The target is a bacterial DUF3303 domain-containing protein: MQFFVVTCVVPSETQDEGYTAFIKYMEDGALMDKFEGFELVARLHMPESGELCIICKAADNKALFKHFMFWRSAFGCEFLYRPALTCAEMVEMQKLHNSEMESKGF

The starting design is a 77-residue minibinder: MSESEEVLARLEAGDDSLEVLDEAFEAFRRDVDESELDSGLSIAFRRYDKYFDRGDLERMEVVAEFAKILARAVRDQ

In silico complex, binder last:
């Protein structure tokens, strides 16, 4: 599964009812936080600006969308998905890049 | 028995026809029973999860709108 950093903007028009629904969603066991192909690492809320920052792992776009699409559909939340690498993954990628550049004479 | 209670009972019994979902909308618009709001939201989350796995975009949209109306009603209590 790949890491993603996801930023969310909650429209001011729906923020109160969205977070009211979120209370019940969490009380019901957060059904769309835990399923095959998806792992929630962190979800942090910044209510002063109506934003969230989410760190998660997803196997594919369908798994990623299952976690977020309810909130977009119901409350108009907007999501920006950015694939991300761990420190170990970034080191491995850079070593491969360096090796490839060396073999091509760069 | 309120109109919203009757519609929730049909949804709990497993009826997922678009007609019943639309009737749920209209029942909650006309006669919001505060005792049914939490149950309605719980059903909406479960139904959205089901319809997403099934790829049923139309029912997903209906249920999301239903959840929005219910959340607004809970907020206004």
């Amino acid at each position: 599964m790949q890491f993603f950093v996801v930023t969310c903007v909650v429209p001011s028009e729906t923020q109160d009812e969205g977070y009211t629904a979120f209370i019940k969603y969490m009380e019901d066991g957060a059904l769309m936080d835990k399923f095959e192909g998806f792992e929630l690492v962190a979800r942090l809320h910044m209510p002063e600006s109506g934003e969230l920052c989410i760190i998660c792992k997803a196997a594919d776009n369908k798994a990623l969308f299952k976690h977020f699409m309810f909130w977009r559909s119901a409350f108009g939340c907007e999501f920006l998905y950015r694939p991300a690498l761990t420190c170990a993954e970034m080191v491995e990628m850079q070593k491969l890049h360096n090796s490839e550049m060396e073999s091509k004479g760069f | 028995m309120s109109e919203s209670e009757e519609v929730l009972a049909r949804l709990e019994a497993g009826d997922d026809s678009l007609e019943v979902l639309d009737e749920a909308f209209e029942a909650f618009r006309r006669d919001v029973d505060e005792s049914e709001l939490d149950s309605g939201l719980s059903i909406a989350f479960r139904r959205y999860d089901k319809y997403f796995d099934r790829g049923d975009l139309e029912r997903m949209e209906v249920v999301a709108e239903f959840a929005k109306i219910l959340a607004r009603a809970v907020r206004d209590q």

The binder's third and fourth helices lie across a mostly helical site on the target. There, the hydrophobic Phe65, Met69, Phe70 and Phe75 are accompanied by charged residues, including Asp16, Glu17, Lys24, Asp28, Lys62 and Lys66. All structures and binding effects described here are computed, not measured. Each design mutates the reference, meaning the best binder so far, and is compared with it.

Q: What does D53E do to the starting design?

A: Predicted binding is weaker. Asp53, on the binder's third helix, forms a salt bridge with target Lys66, and the longer glutamate does too. The contacts do not explain the loss, and the aspartate stays.

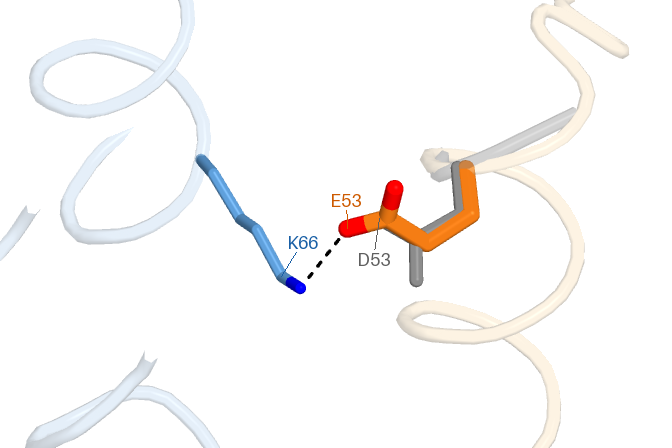
D53E beside target Lys66, with the old side chain in gray, the new one in orange and target residues in blue. In every panel, a dashed line is a polar contact in that particular model; a bond that most other predictions lack is treated as absent in the text.

Q: How does R46E fare?

A: Predicted binding is about the same. Arg46, on the third helix, only grazes target Leu31, and glutamate finds no lasting partner. Binder Tyr48 and Asp49 gain contacts with target Ser73 and Met32, respectively. Position 46 seems too peripheral for its charge to matter much, and the reference is unchanged.

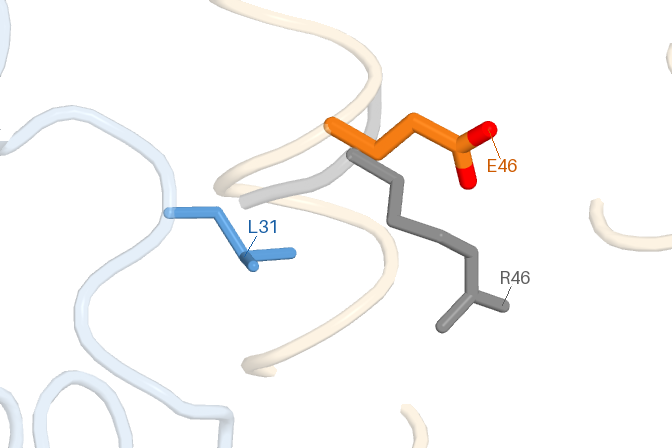
R46E with target Leu31.

Q: What about D49Q?

A: This mutation is expected to enhance affinity. Asp49, on the third helix, pairs with target Lys66, whereas glutamine rests against target Met32. Binder Phe45 also reaches Met32 while losing target Ala21 and Lys24. A neutral side chain may suit the methionine's surroundings, and binder Asp53 remains to pair with the lysine. This design becomes the reference.

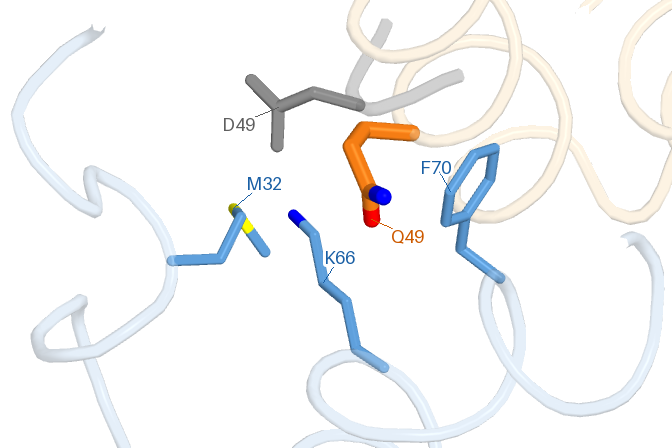
D49Q with target Met32, Lys66 and Phe70.

Q: What happens with K68R?

A: Expected affinity hardly moves. Lys68, on the fourth helix, lies against target Phe75. Arginine keeps that contact, touches target Ala74 and forms a hydrogen bond to its backbone. The additions bring no clear benefit, so lysine stays.

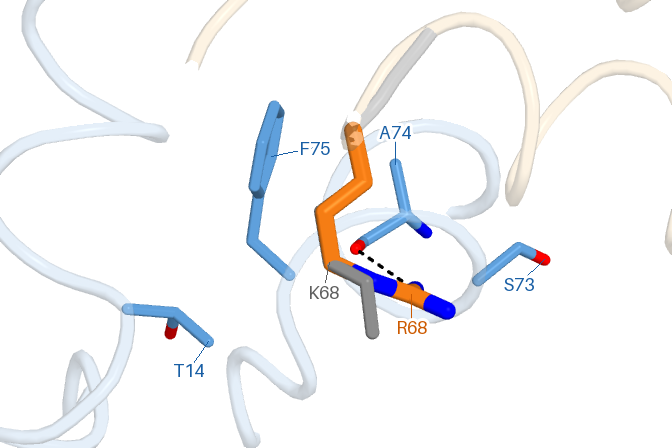
K68R with target Thr14, Ser73, Ala74 and Phe75.

Q: How does the design respond to F52L?

A: It is far less likely to bind, by the model. Phe52, on the third helix, nestles among target Lys62, Phe65, Lys66 and Met69, but leucine reaches only Lys66. The broad ring probably covers the hydrophobic residues and the lysines' carbon chains in a way that leucine cannot. Phe52 is retained.

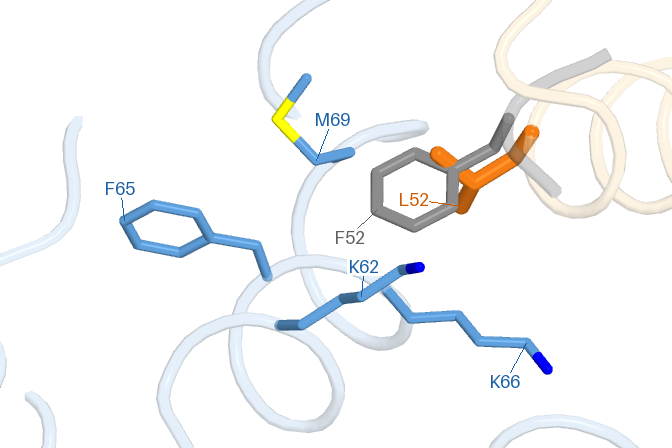
F52L with target Lys62, Phe65, Lys66 and Met69.

Q: What do E36Q, Q49D and I69V do together?

A: Predicted binding is essentially unchanged. Binder positions 36 and 69 have no stable hold on the target before or after. Restoring Asp49 trades the contact with target Met32 for the original salt bridge to Lys66. Since D49Q alone improved the prediction, either its advantage depends on context or the other mutations offset its reversal. The reference keeps Gln49.

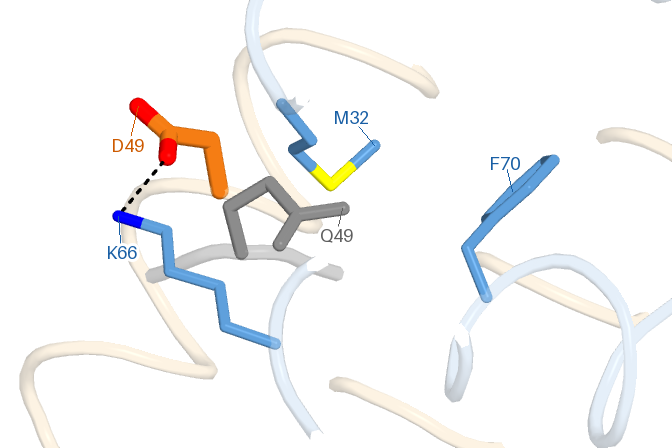
Q49D with target Met32, Lys66 and Phe70.

Q: And the combination of L41D, F52E and R75N?

A: It is expected to reduce affinity sharply. In the reference, binder Leu41 touches target Ala21 and Lys24, Phe52 covers the patch around target Met69, and Arg75 forms a salt bridge with target Glu17. The mutant cannot be placed reliably, so its contacts are unknown. Swapping hydrophobic side chains for acids while removing a charge pair is plausibly disruptive, but the blame cannot be divided. None is kept.

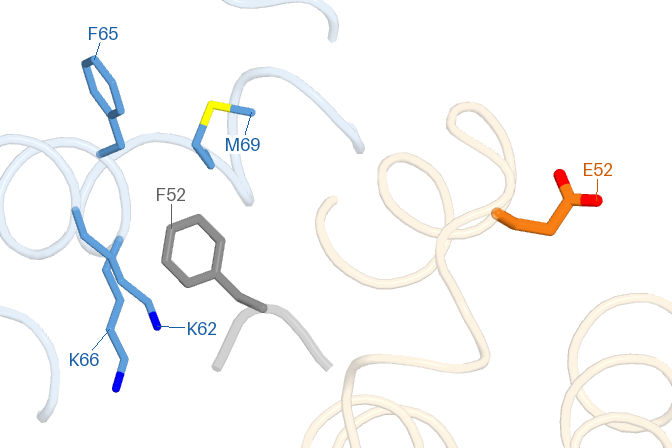
F52E, laid onto the reference's pose, with target Lys62, Phe65, Lys66 and Met69.

Q: What is the effect of Y48F?

A: The design is about as likely to bind, by the model. Tyr48, on the third helix, forms hydrogen bonds with target Ser73 and the backbone of Met69. Phenylalanine loses these but still sits against target Met69, Phe70 and Ser73, suggesting that the ring matters more than the hydroxyl. The reference stays as it is.

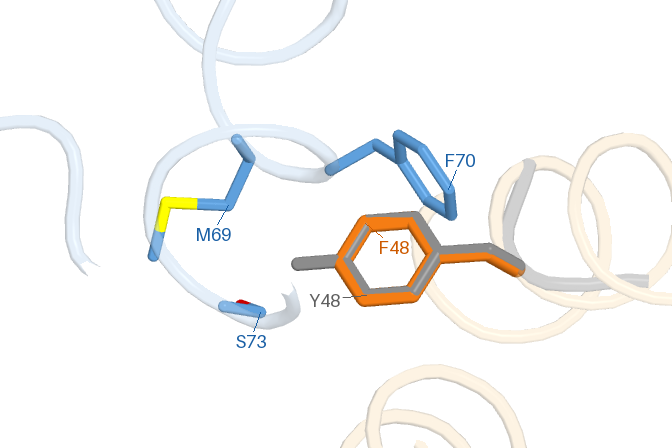
Y48F with target Met69, Phe70 and Ser73.

Q: What if Y48F comes with E5R and V74K?

A: Predicted binding is stronger. Phe48 again keeps the ring contacts without the hydrogen bonds. Position 5, on the first helix, has no consistent target contact, and Lys74, on the fourth, touches target Thr20 as valine did. A few contacts elsewhere disappear.

E5R and V74K both make the binder more positive, which may suit the acidic residues of the site. Y48F alone changed little, but no individual mutation can be credited. All three enter the new reference.

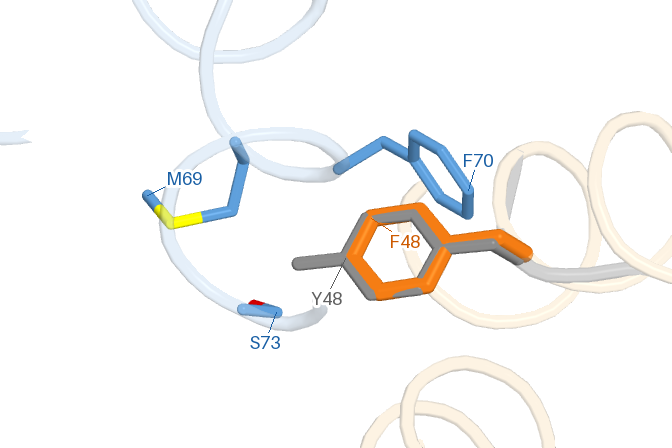
Y48F in the combined design, with target Met69, Phe70 and Ser73.

Q: Where does F52V leave the design?

A: Expected affinity falls. Valine touches only target Lys66, giving up the ring's contacts with Lys62, Phe65 and Met69. Binder Phe45 regains target Lys24, but the small, branched valine apparently leaves too much of its own patch uncovered. The mutation is dropped.

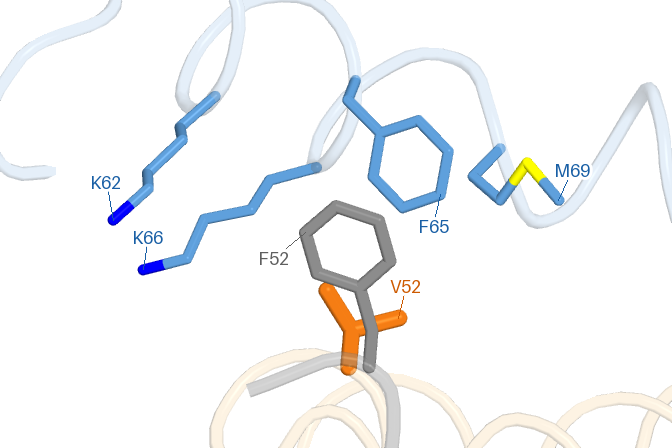
F52V with target Lys62, Phe65, Lys66 and Met69.

Q: What comes of A71D?

A: The model makes this design less likely to bind. Ala71, on the fourth helix, sits against target Glu17 and Phe75. Aspartate loses Phe75, touches target Thr20 and Ala21, and forms a hydrogen bond to the Ala21 backbone. Confining a negative charge next to Glu17 probably costs more than the new contacts return, and alanine stays.

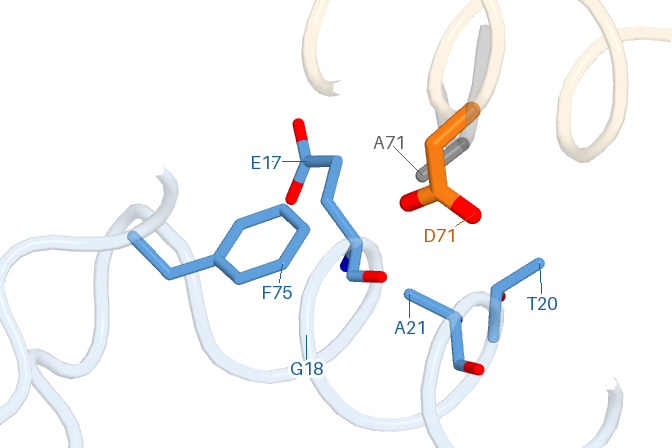
A71D with target Glu17, Gly18, Thr20, Ala21 and Phe75.

Q: How does F52L behave in the current reference?

A: Predicted binding is weaker, though the drop is smaller than before. Leucine now reaches target Met69 as well as Lys66, but still misses Lys62 and Phe65. Being hydrophobic does not seem sufficient here without the ring's size and shape. Phe52 remains.

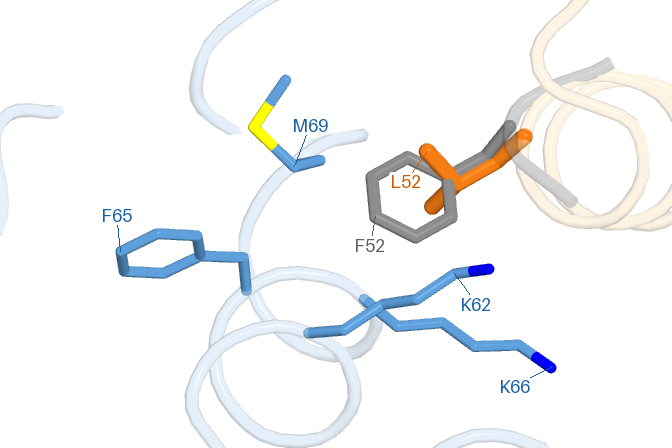
F52L in the current reference, with target Lys62, Phe65, Lys66 and Met69.

Q: And A71S?

A: Expected affinity holds steady. Serine preserves alanine's contacts with target Glu17 and Phe75 and adds hydrogen bonds to the backbone of Glu17 and Ala21. Compared with aspartate, this suggests that a polar group fits if it is small and uncharged. With no clear gain, it is not adopted.

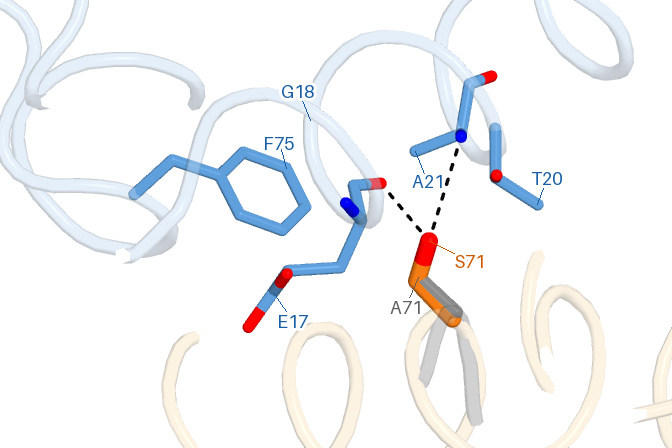
A71S with target Glu17, Gly18, Thr20, Ala21 and Phe75.

Q: What does K68R do in this background?

A: Predicted binding is again much the same. Both side chains lie along target Ala74 and Phe75, so either long, basic residue seems to serve. The reference keeps lysine.

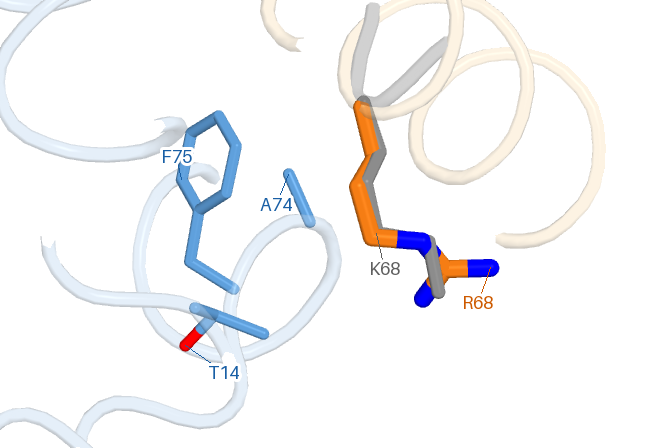
K68R with target Thr14, Ala74 and Phe75.

Q: How do D38I, K68Q and R75K fare as a set?

A: They are expected to reduce affinity greatly. On the third helix, Ile38 still touches target Lys24 and removes a negative charge near target Glu27. On the fourth, Gln68 stays against target Phe75 and forms a hydrogen bond to the Ala74 backbone. Lys75 keeps the salt bridge to target Glu17 but loses Thr20. These modest changes do not readily explain so large a drop or identify a culprit. The set is discarded.

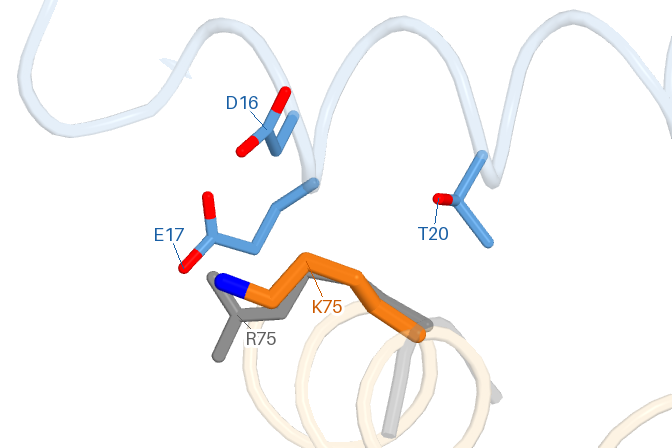
R75K with target Asp16, Glu17 and Thr20.

Q: What results from F45W, D53W and A71L?

A: Predicted binding is much weaker. Trp45 keeps target Tyr25 and Phe70 and adds Met32. Trp53 gives up the salt bridge to target Lys66 and meets Leu31 and Phe35, while Leu71 keeps target Phe75 but loses Glu17. The binder shifts, losing contacts with target Lys24 and the hydrogen bond from its own Ser42 to target Asp28. The combined bulk may prevent the helices from seating as before. None of these mutations is carried forward.

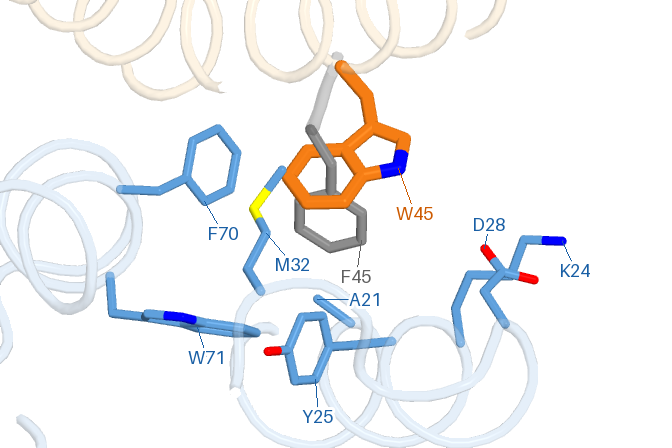
F45W with target Ala21, Lys24, Tyr25, Asp28, Met32, Phe70 and Trp71.

Q: What is the outcome of S42T?

A: There is no clear change in expected affinity. Threonine, like serine, offers a hydroxyl from the third helix to target Asp28, and the hydrogen bond persists. Binder Arg72 and Arg75 make added contact with target Glu17, without evident benefit. Ser42 stays.

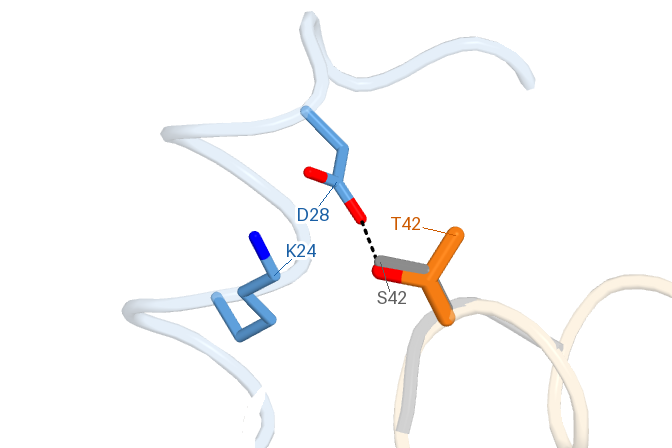
S42T with target Lys24 and Asp28.

Q: What about D38F, F48L and Q49M together?

A: This design is much less likely to bind, by the model. The mutations replace third-helix residues that meet target Lys24, the Met69 and Phe70 surface, and Met32, respectively. No trustworthy arrangement of the complex emerges. Losing the ring at 48 is one possible cause, but it is never tested alone. The reference stands.

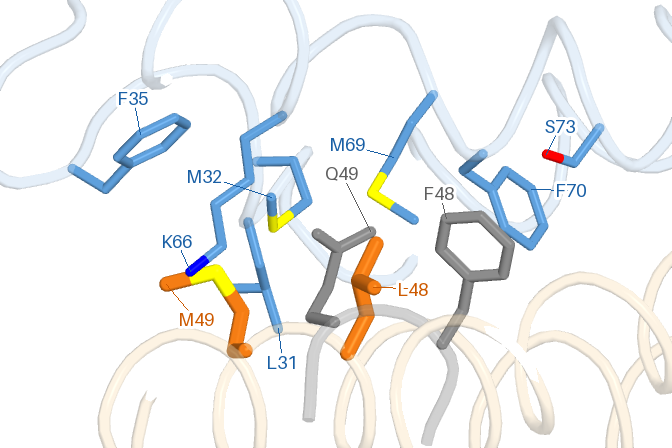
F48L and Q49M with target Leu31, Met32, Phe35, Lys66, Met69, Phe70 and Ser73.

Q: What does F25V do?

A: It is expected to enhance affinity. Position 25 is on the binder's second helix, and neither side chain has a lasting target contact. The only interface gain is between binder Phe45 and target Lys24, which also appeared with F52V and hardly explains the result. An indirect effect on how the binder's helices settle is possible. The mutation is kept.

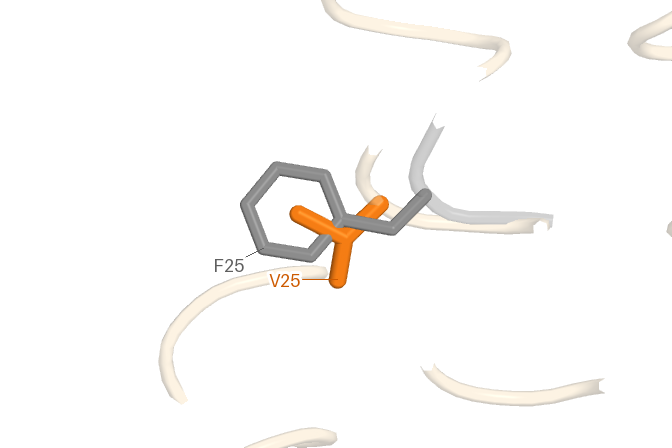
F25V, with no target residue near enough to be drawn.

The best design overall carries E5R, F25V, Y48F, D49Q and V74K. Its predicted binding is far stronger than that of the starting design, and its interface is modelled with confidence.

Final sequence: MSESREVLARLEAGDDSLEVLDEAVEAFRRDVDESELDSGLSIAFRRFQKYFDRGDLERMEVVAEFAKILARAKRDQ

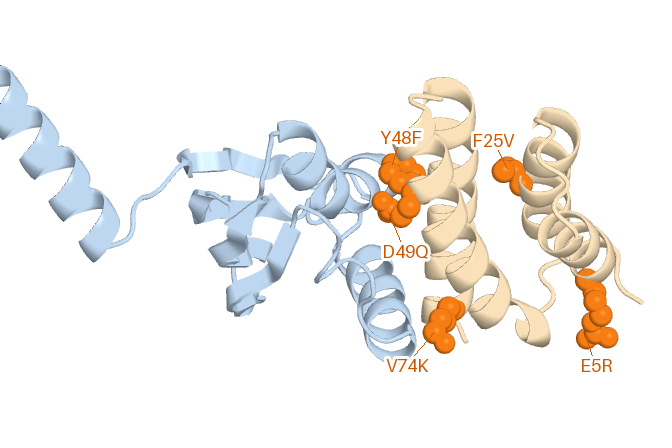
The final complex, with the target in pale blue, the binder in pale orange and side chains that differ from the start as orange spheres.

For this target, the predictions favor a row of aromatic rings on the binder's third helix. Phe52, covering target Lys62, Phe65, Lys66 and Met69, has the clearest support. Position 48 takes phenylalanine or tyrosine against target Met69 and Phe70. Phe45 lies against target Tyr25 and Phe70, though it is never varied alone.

Around those rings, the predictions favor aspartate at 53 for target Lys66, a small hydroxyl-bearing residue at 42 for target Asp28 and, less firmly, glutamine at 49 beside target Met32. On the fourth helix, they favor alanine or serine at 71 and lysine or arginine at 68 against target Phe75. Binder Arg72 and Arg75 pair with target Glu17 in the final model, although their separate contributions are untested.

The predictions argue against smaller aliphatic residues at 52, glutamate at 53, aspartate at 71 and enlarging positions 45, 53 and 71 together. Extra hydrogen bonds do not by themselves improve predicted binding here, whereas a mutation away from the interface can.